Student: An asparagine sits in a loop at this site, close to an isoleucine and a tyrosine. It belongs to a DUF6287 domain-containing protein from Streptococcus canis, and the binder is a nanobody.

The target sequence is: MDLESIKQGNFSSISGTWRRARDGSTLVFDNQGLTDQSLELSISIVDGNVIGSLKQNDSMTGGSIVVFLPAGVSHPYATNEAPDKSDQTKERIWSGNGIAYDDSDFYYKVGN

The starting design is: EVQLVESGGGLVQAGGSLRLSCVASGITFKEKFLAWYRQPPGNERDWVATILGELQRIADSVKGRFTVSRDNAKNTLYLQMNSLEPEDTATYYCWDFARKIWGQGTLVTVSS

Backbone model:
């Protein structure tokens, strides 16, 4: 996972299918971003962190914040009270709006 | 030292309106990742609204009634709450994701 490339709109380092356990939903990336045309992903740099916003294209509400996490990197917004409970030995993609970071809310790459 | 101070809470009749303010010291509000959460009595904190750069997100439970905004000139985050219901009774907190700090909270009580 290459955060500098993602900042520049190159998603090659995360190409493939990612699945989260909470609802079995998937994100599929190619080098240009999400392949699902019904989803909109916008990337922002916030205090030096690469932060995404993910929503349905037709939705006026909802959506989620997305954080791209290399292996060995804890969620930047985790606290002692709300720790990153994911498998931090793996690359993950977090999506949510809460301040709890349960493993089931993280996308893990599937296949291979 | 960065601090967040919420204000504007109080007692209001159902159907009424309030505007909450969150003033930050020690930071510039430009392009900050900020949110409103609420904690109903005896419950956990629930997400209400988020500002991420120019993006705004509102929880489905308050859609159409609450609006989040930011005034960079006044360094203030706002939550406009309309059509208040007794279920909206909670302590409302401002959250800075990057610095992982809460404000002290402002109590909103909605009477029937």

How do they meet?

Tutor: Nothing here rests on binding measurements, as every structure and effect is a prediction. Numbering runs sequentially along each chain, without an antibody scheme. That asparagine is target N97, which meets the binder's framework residues Y37 and W47. Binder F33 and F97 lie against target Y77, and binder W95 and W102 against target I99.

Student: The first step swaps E to D at position 54 and L to F at position 55, in the binder's CDR2. E54 has no lasting contact, and L55 grazes target S53. What happens?

Tutor: The modelled interaction gets much stronger, and both swaps are kept. D54 stays free, but F55 rests on target S53, G63, S64 and I65. Binder W47 and T50 gain hydrogen bonds to target N97's backbone, while Y37 moves its bond to the backbone of target I99. The ring probably covers this patch better than leucine, though neither swap is tested alone.

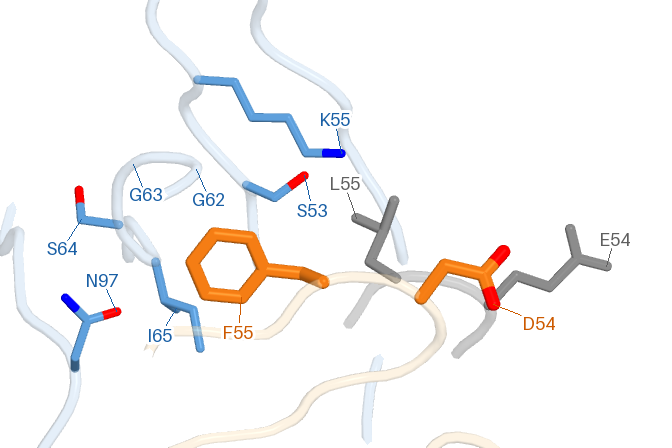
L to F at position 55 and E to D at position 54 near target S53 and I65, with old side chains gray, new ones orange and target residues blue. Only one of the repeated predictions is pictured each time, with dashes for its possible hydrogen bonds; the text follows the consensus of the predictions, so the two can differ.

Student: What about R to N at position 57 and W to M at position 95? R57 bonds to target G63's backbone and touches N97, while W95, in CDR3, covers target T79 and I99.

Tutor: That is a large predicted loss. N57 retains both contacts and adds target G62, but M95 hardly reaches target I99, and binder W102 loses it. Removing the broad tryptophan may loosen that hydrophobic cluster.

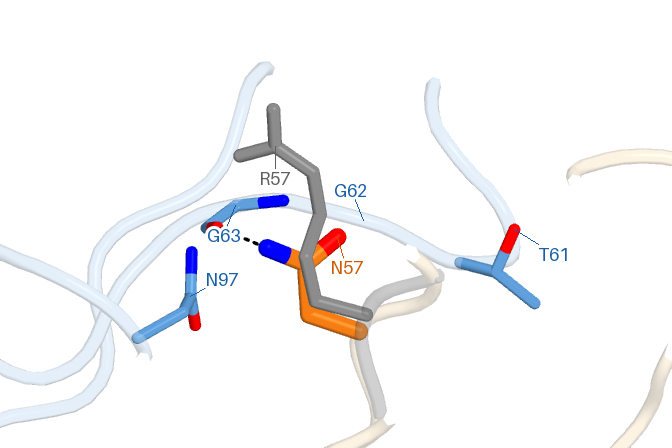
R to N at position 57, with target G62, G63 and N97.

Student: Next come E to S at position 31, F to S at position 55 and R to D at position 57. E31, in CDR1, skims target V46, while the other two meet the stretch around target G63.

Tutor: The set is computed to be very unfavorable. No reliable bound arrangement emerges, so the new contacts are unknown. Losing the ring and reversing a charge are both plausible causes.

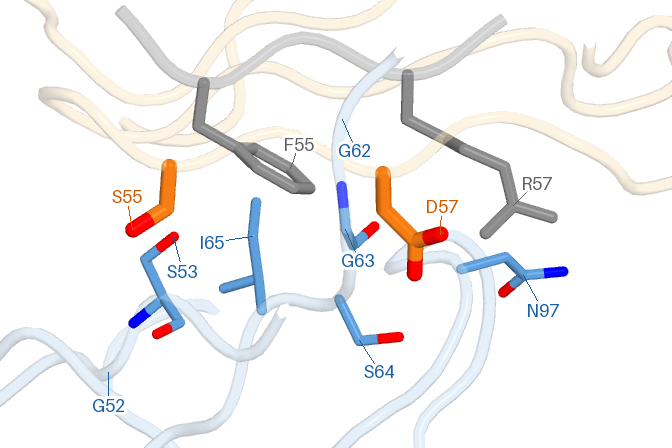
F to S at position 55 and R to D at position 57, with target S53, G63 and N97.

Student: Suppose we take F to I at position 33, F to W at position 55 and F to Y at position 97? On the target, F33 touches I65 and Y77, F55 covers the S53 patch, and F97 touches Y77, G98 and I99.

Tutor: The modelled interaction gets much weaker. I33 trades target I65 for V46, and W55 bonds to target S53 but leaves G63 and S64. Y97 bonds to target N97's backbone but leaves G98 and I99. The new hydrogen bonds apparently fail to repay the lost packing.

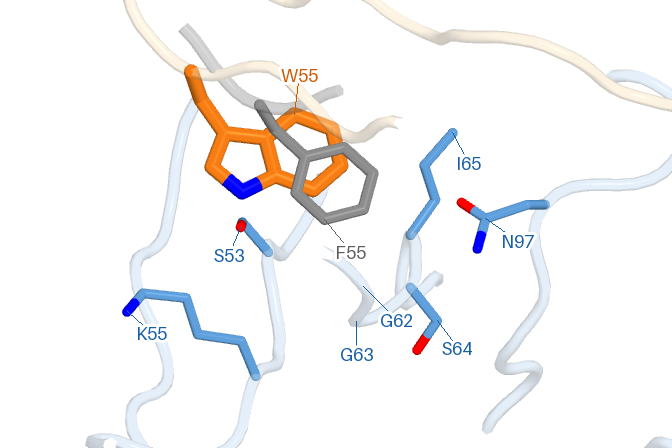
F to W at position 55, with target S53, G63 and I65.

Student: And T to A at position 50 with F to L at position 97? T50 bonds to target N97's backbone, and F97 spans target Y77, G98 and I99.

Tutor: A large loss is predicted, with no trustworthy placement of the binder. Alanine lacks a hydroxyl and leucine lacks a flat face, so either could be responsible.

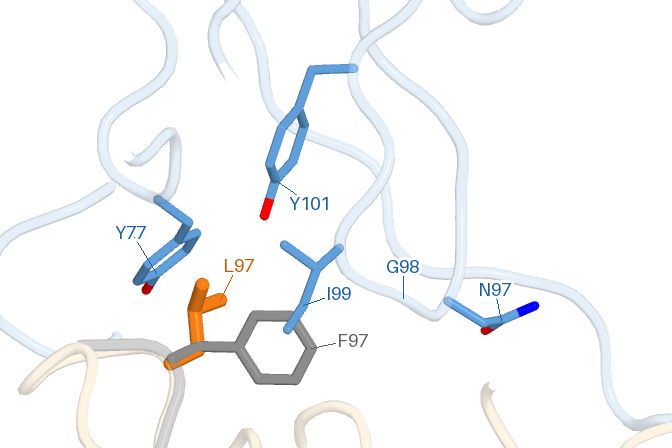
F to L at position 97, overlaid on the earlier design's pose, with target Y77, G98 and I99.

Student: How do E to R at position 31 and R to Y at position 57 fare? E31 brushes target V46, and R57 meets target G63 and N97.

Tutor: They are computed to be strongly unfavorable. R31 still only brushes target V46. Y57 bonds to target S53 and lies along G63, S64 and I65, giving up the backbone bond and N97. It may crowd the patch that binder F55 occupies.

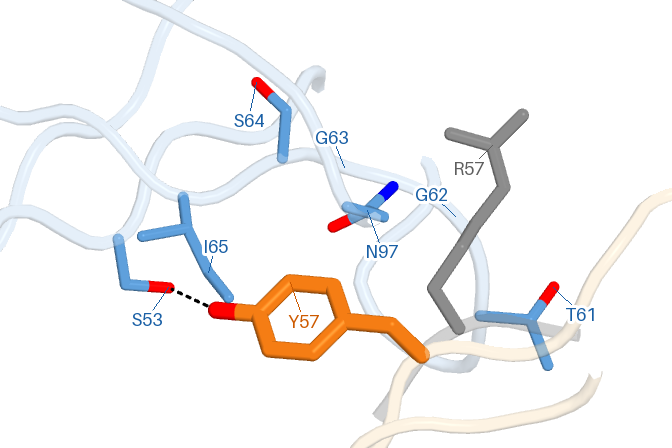
R to Y at position 57, with target S53, G63 and N97.

Student: Then we have E to D at position 31, beside target V46, and A to S at position 98, where alanine rests against target D47.

Tutor: This brings a predicted gain and becomes the best design so far. D31 remains peripheral, while S98 hydrogen-bonds to target D47. A small hydroxyl donor suits a carboxylate, making it the likelier contributor, although the swaps come together.

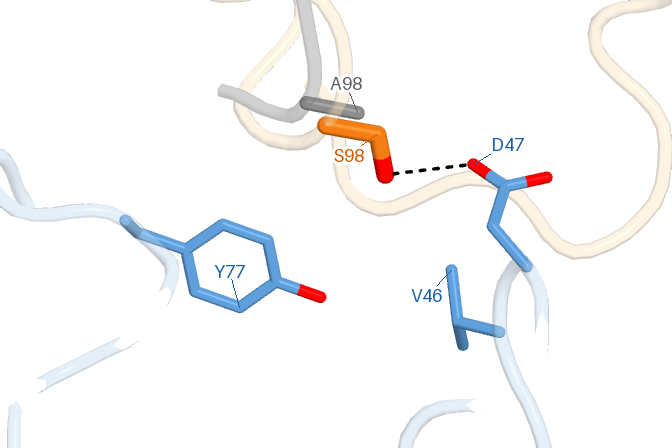
A to S at position 98, with target V46, D47 and Y77.

Student: What of R to T at position 57, S to R at position 98 and K to I at position 100? R57 now just touches target N97, and S98 holds target D47. K100 bonds to the backbone of target P76 and A78 and lies along Y77 and T79.

Tutor: The modelled interaction weakens sharply, and no convincing complex forms. Isoleucine cannot make lysine's side-chain hydrogen bonds, and arginine may be too long for serine's place, but the effects cannot be separated.

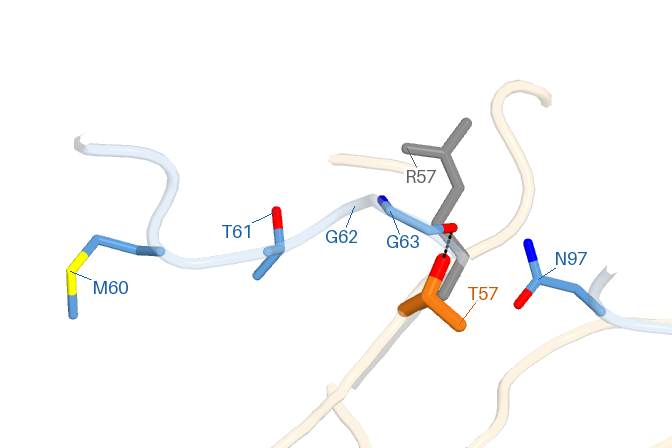
R to T at position 57, with target G62, G63 and N97.

Student: Consider L to F at position 52 and F to K at position 97. L52 touches target I65, and F97 still sits against target Y77 and I99.

Tutor: The predicted loss is large, and the binder's placement is uncertain. Lysine would bring charge into a mostly nonpolar contact, and phenylalanine may not fit leucine's space.

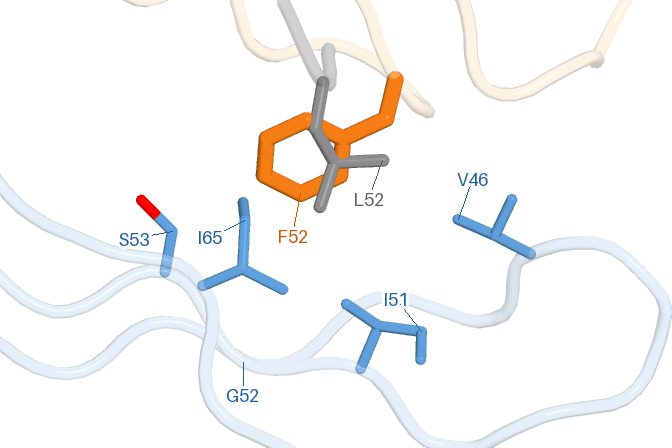
L to F at position 52, with target V46, I51 and I65.

Student: And F to W at position 33 with S to T at position 98? F33 meets target I65 and Y77, and S98 bonds to target D47.

Tutor: The prediction is essentially unchanged, so neither is kept. W33 adds target W94 to the old contacts, and T98 preserves the hydrogen bond. Both sites seem to tolerate a little more bulk of the same chemistry.

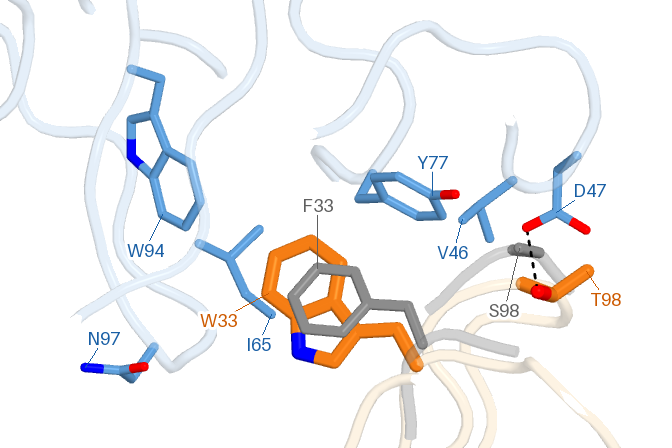
F to W at position 33 and S to T at position 98, with target D47, Y77 and W94.

Student: Another step pairs G to L at position 53 with R to N at position 57. The glycine has no stable contact, and R57 leans on target N97.

Tutor: The pair is computed to be favorable and carries forward. L53 lightly touches target S44 and V46. N57 fits against target G62 and hydrogen-bonds to both N97 and the G63 backbone, so a short amide seems to suit this gap. That also points to the loss of binder W95 as the trouble in the second step.

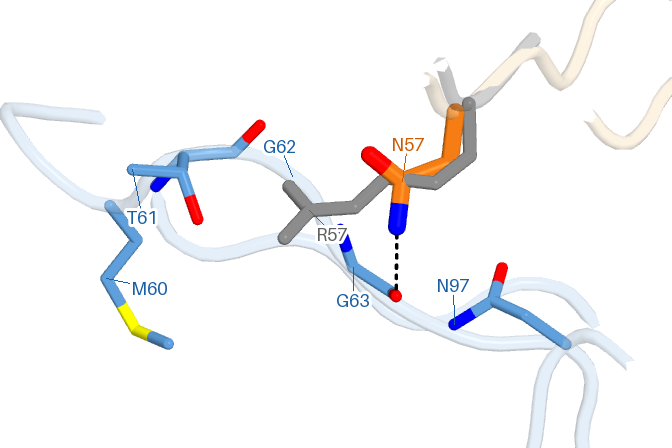
R to N at position 57, with target T61, G62, G63 and N97.

Student: What follows from F to I at position 29, L to M at position 34 and L to M at position 53? Only L53 reaches the target, faintly, at S44 and V46.

Tutor: The modelled interaction gets stronger, giving a new best design so far. M53 settles against target S44, and binder T50 gains target I65. Flexible methionine may fit better there. I29 and M34 make no steady contact, so contacts cannot explain any part they play.

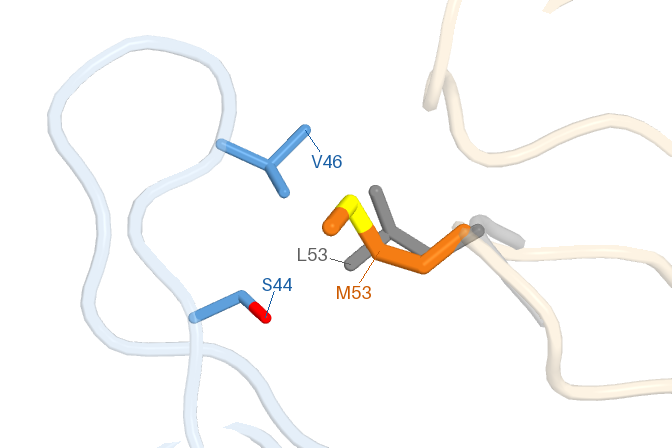
L to M at position 53, with target S44 and V46.

Student: How about D to L at position 31 and S to K at position 98? D31 grazes target V46, and S98 donates its bond to target D47.

Tutor: A large predicted loss results. K98 does form a salt bridge with target D47, but L31 has no steady partner, and binder F33, T50 and M53 lose target W94, I65 and S44, respectively. Accommodating the long lysine may shift the surrounding interface.

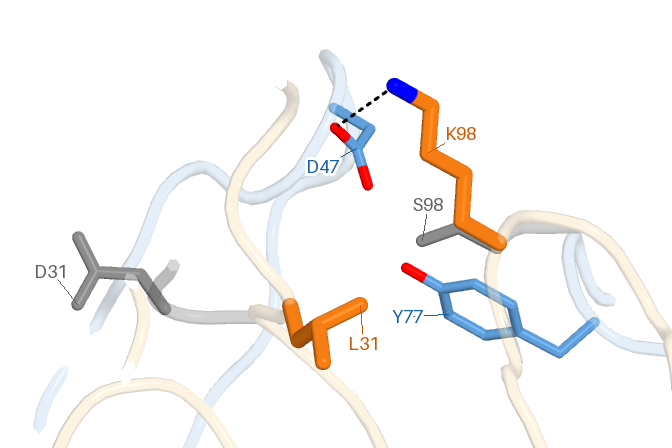
S to K at position 98 and D to L at position 31, with target D47 and Y77.

Student: Take K to Y at position 32 and F to Y at position 55. K32 has a salt bridge with target D47, and F55 covers target S53 and G63 through I65.

Tutor: These are computed to be highly unfavorable. Y32 touches target V46 and hydrogen-bonds to D47, but the charge pair is gone. Y55 bonds to target S42 and leaves G63 through I65, so its hydroxyl may draw the ring off its seat.

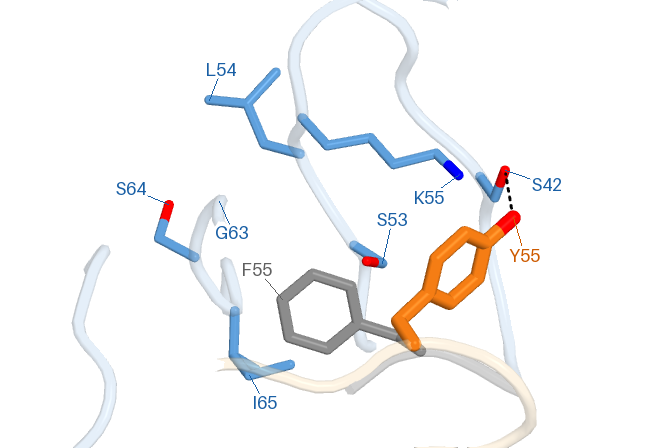
F to Y at position 55, with target S42, S53 and I65.

Student: What about D to S at position 31, near target V46, and N to D at position 57, where the amide links target G63 and N97?

Tutor: The modelled interaction is far weaker, with no dependable pose. Aspartate has asparagine's shape but is charged and cannot donate a side-chain hydrogen bond, which may matter here. Both steps with D57 also carry S31, however, so the blame is uncertain.

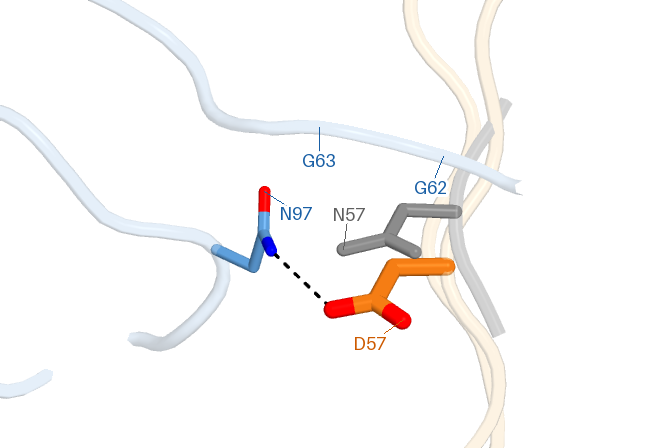
N to D at position 57, with target G62, G63 and N97.

Student: And T to Y at position 50 with N to H at position 57? Both old residues bond to target N97, and T50 also touches target I65.

Tutor: The prediction is a large loss. Y50 touches the same residues without the backbone bond, and H57 merely skims target G63. Binder Y37 and W47 lose their backbone bonds too, suggesting that the rings push this target loop away.

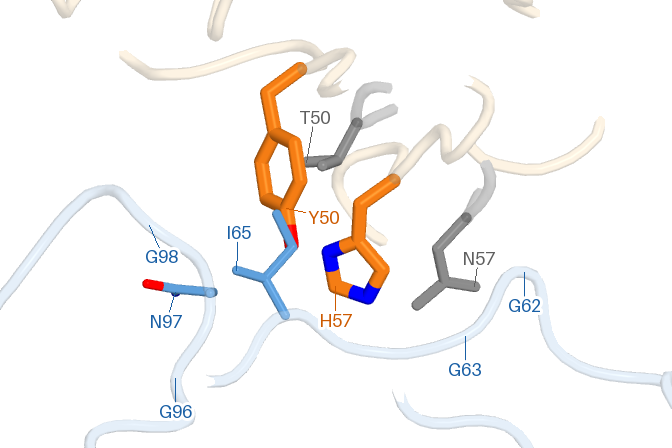
N to H at position 57 and T to Y at position 50, with target G63, I65 and N97.

Student: Which design comes out best overall?

Tutor: The one from the twelfth step, predicted to be far better than the start. It carries I29, D31, M34, M53, D54, F55, N57 and S98.

Its sequence is: EVQLVESGGGLVQAGGSLRLSCVASGITIKDKFMAWYRQPPGNERDWVATILMDFQNIADSVKGRFTVSRDNAKNTLYLQMNSLEPEDTATYYCWDFSRKIWGQGTLVTVSS

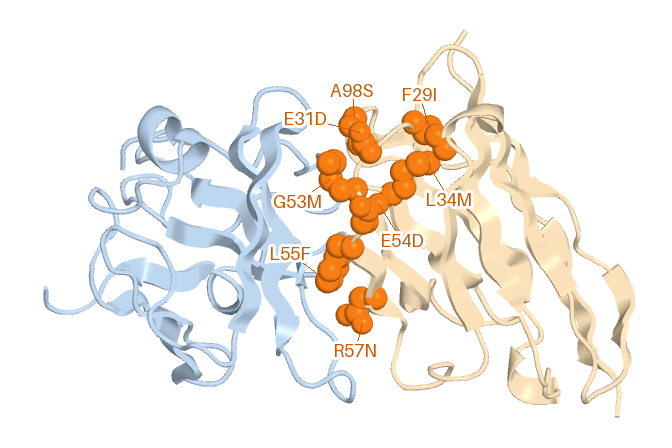
The final complex, with the target pale blue, the binder pale orange and side chains that differ from the start as orange spheres.

Student: So what does this target want from a binder?

Tutor: The predictions favor aromatic cover: binder F55 over target S53 and G63 through I65, phenylalanine or tryptophan at position 33 against target Y77, and binder W95, F97 and W102 around target I99. Binder L52 and M53 add aliphatic contacts along the strands.

They also favor well-fitted polar partners. Binder Y37, W47, T50 and N57 bond to the target loop holding N97 and I99, and binder K100 to the backbone of target P76 and A78. Target D47 is best served by lysine at position 32 and a small hydroxyl at position 98.

With the caution that the swaps come in groups, the predictions argue against replacing phenylalanine at position 55 or 97, shrinking position 95, putting rings at position 50 or 57, an acid at position 57, or a long basic side chain at position 98. A new hydrogen bond or salt bridge does not appear to be worth disturbing the packing around it.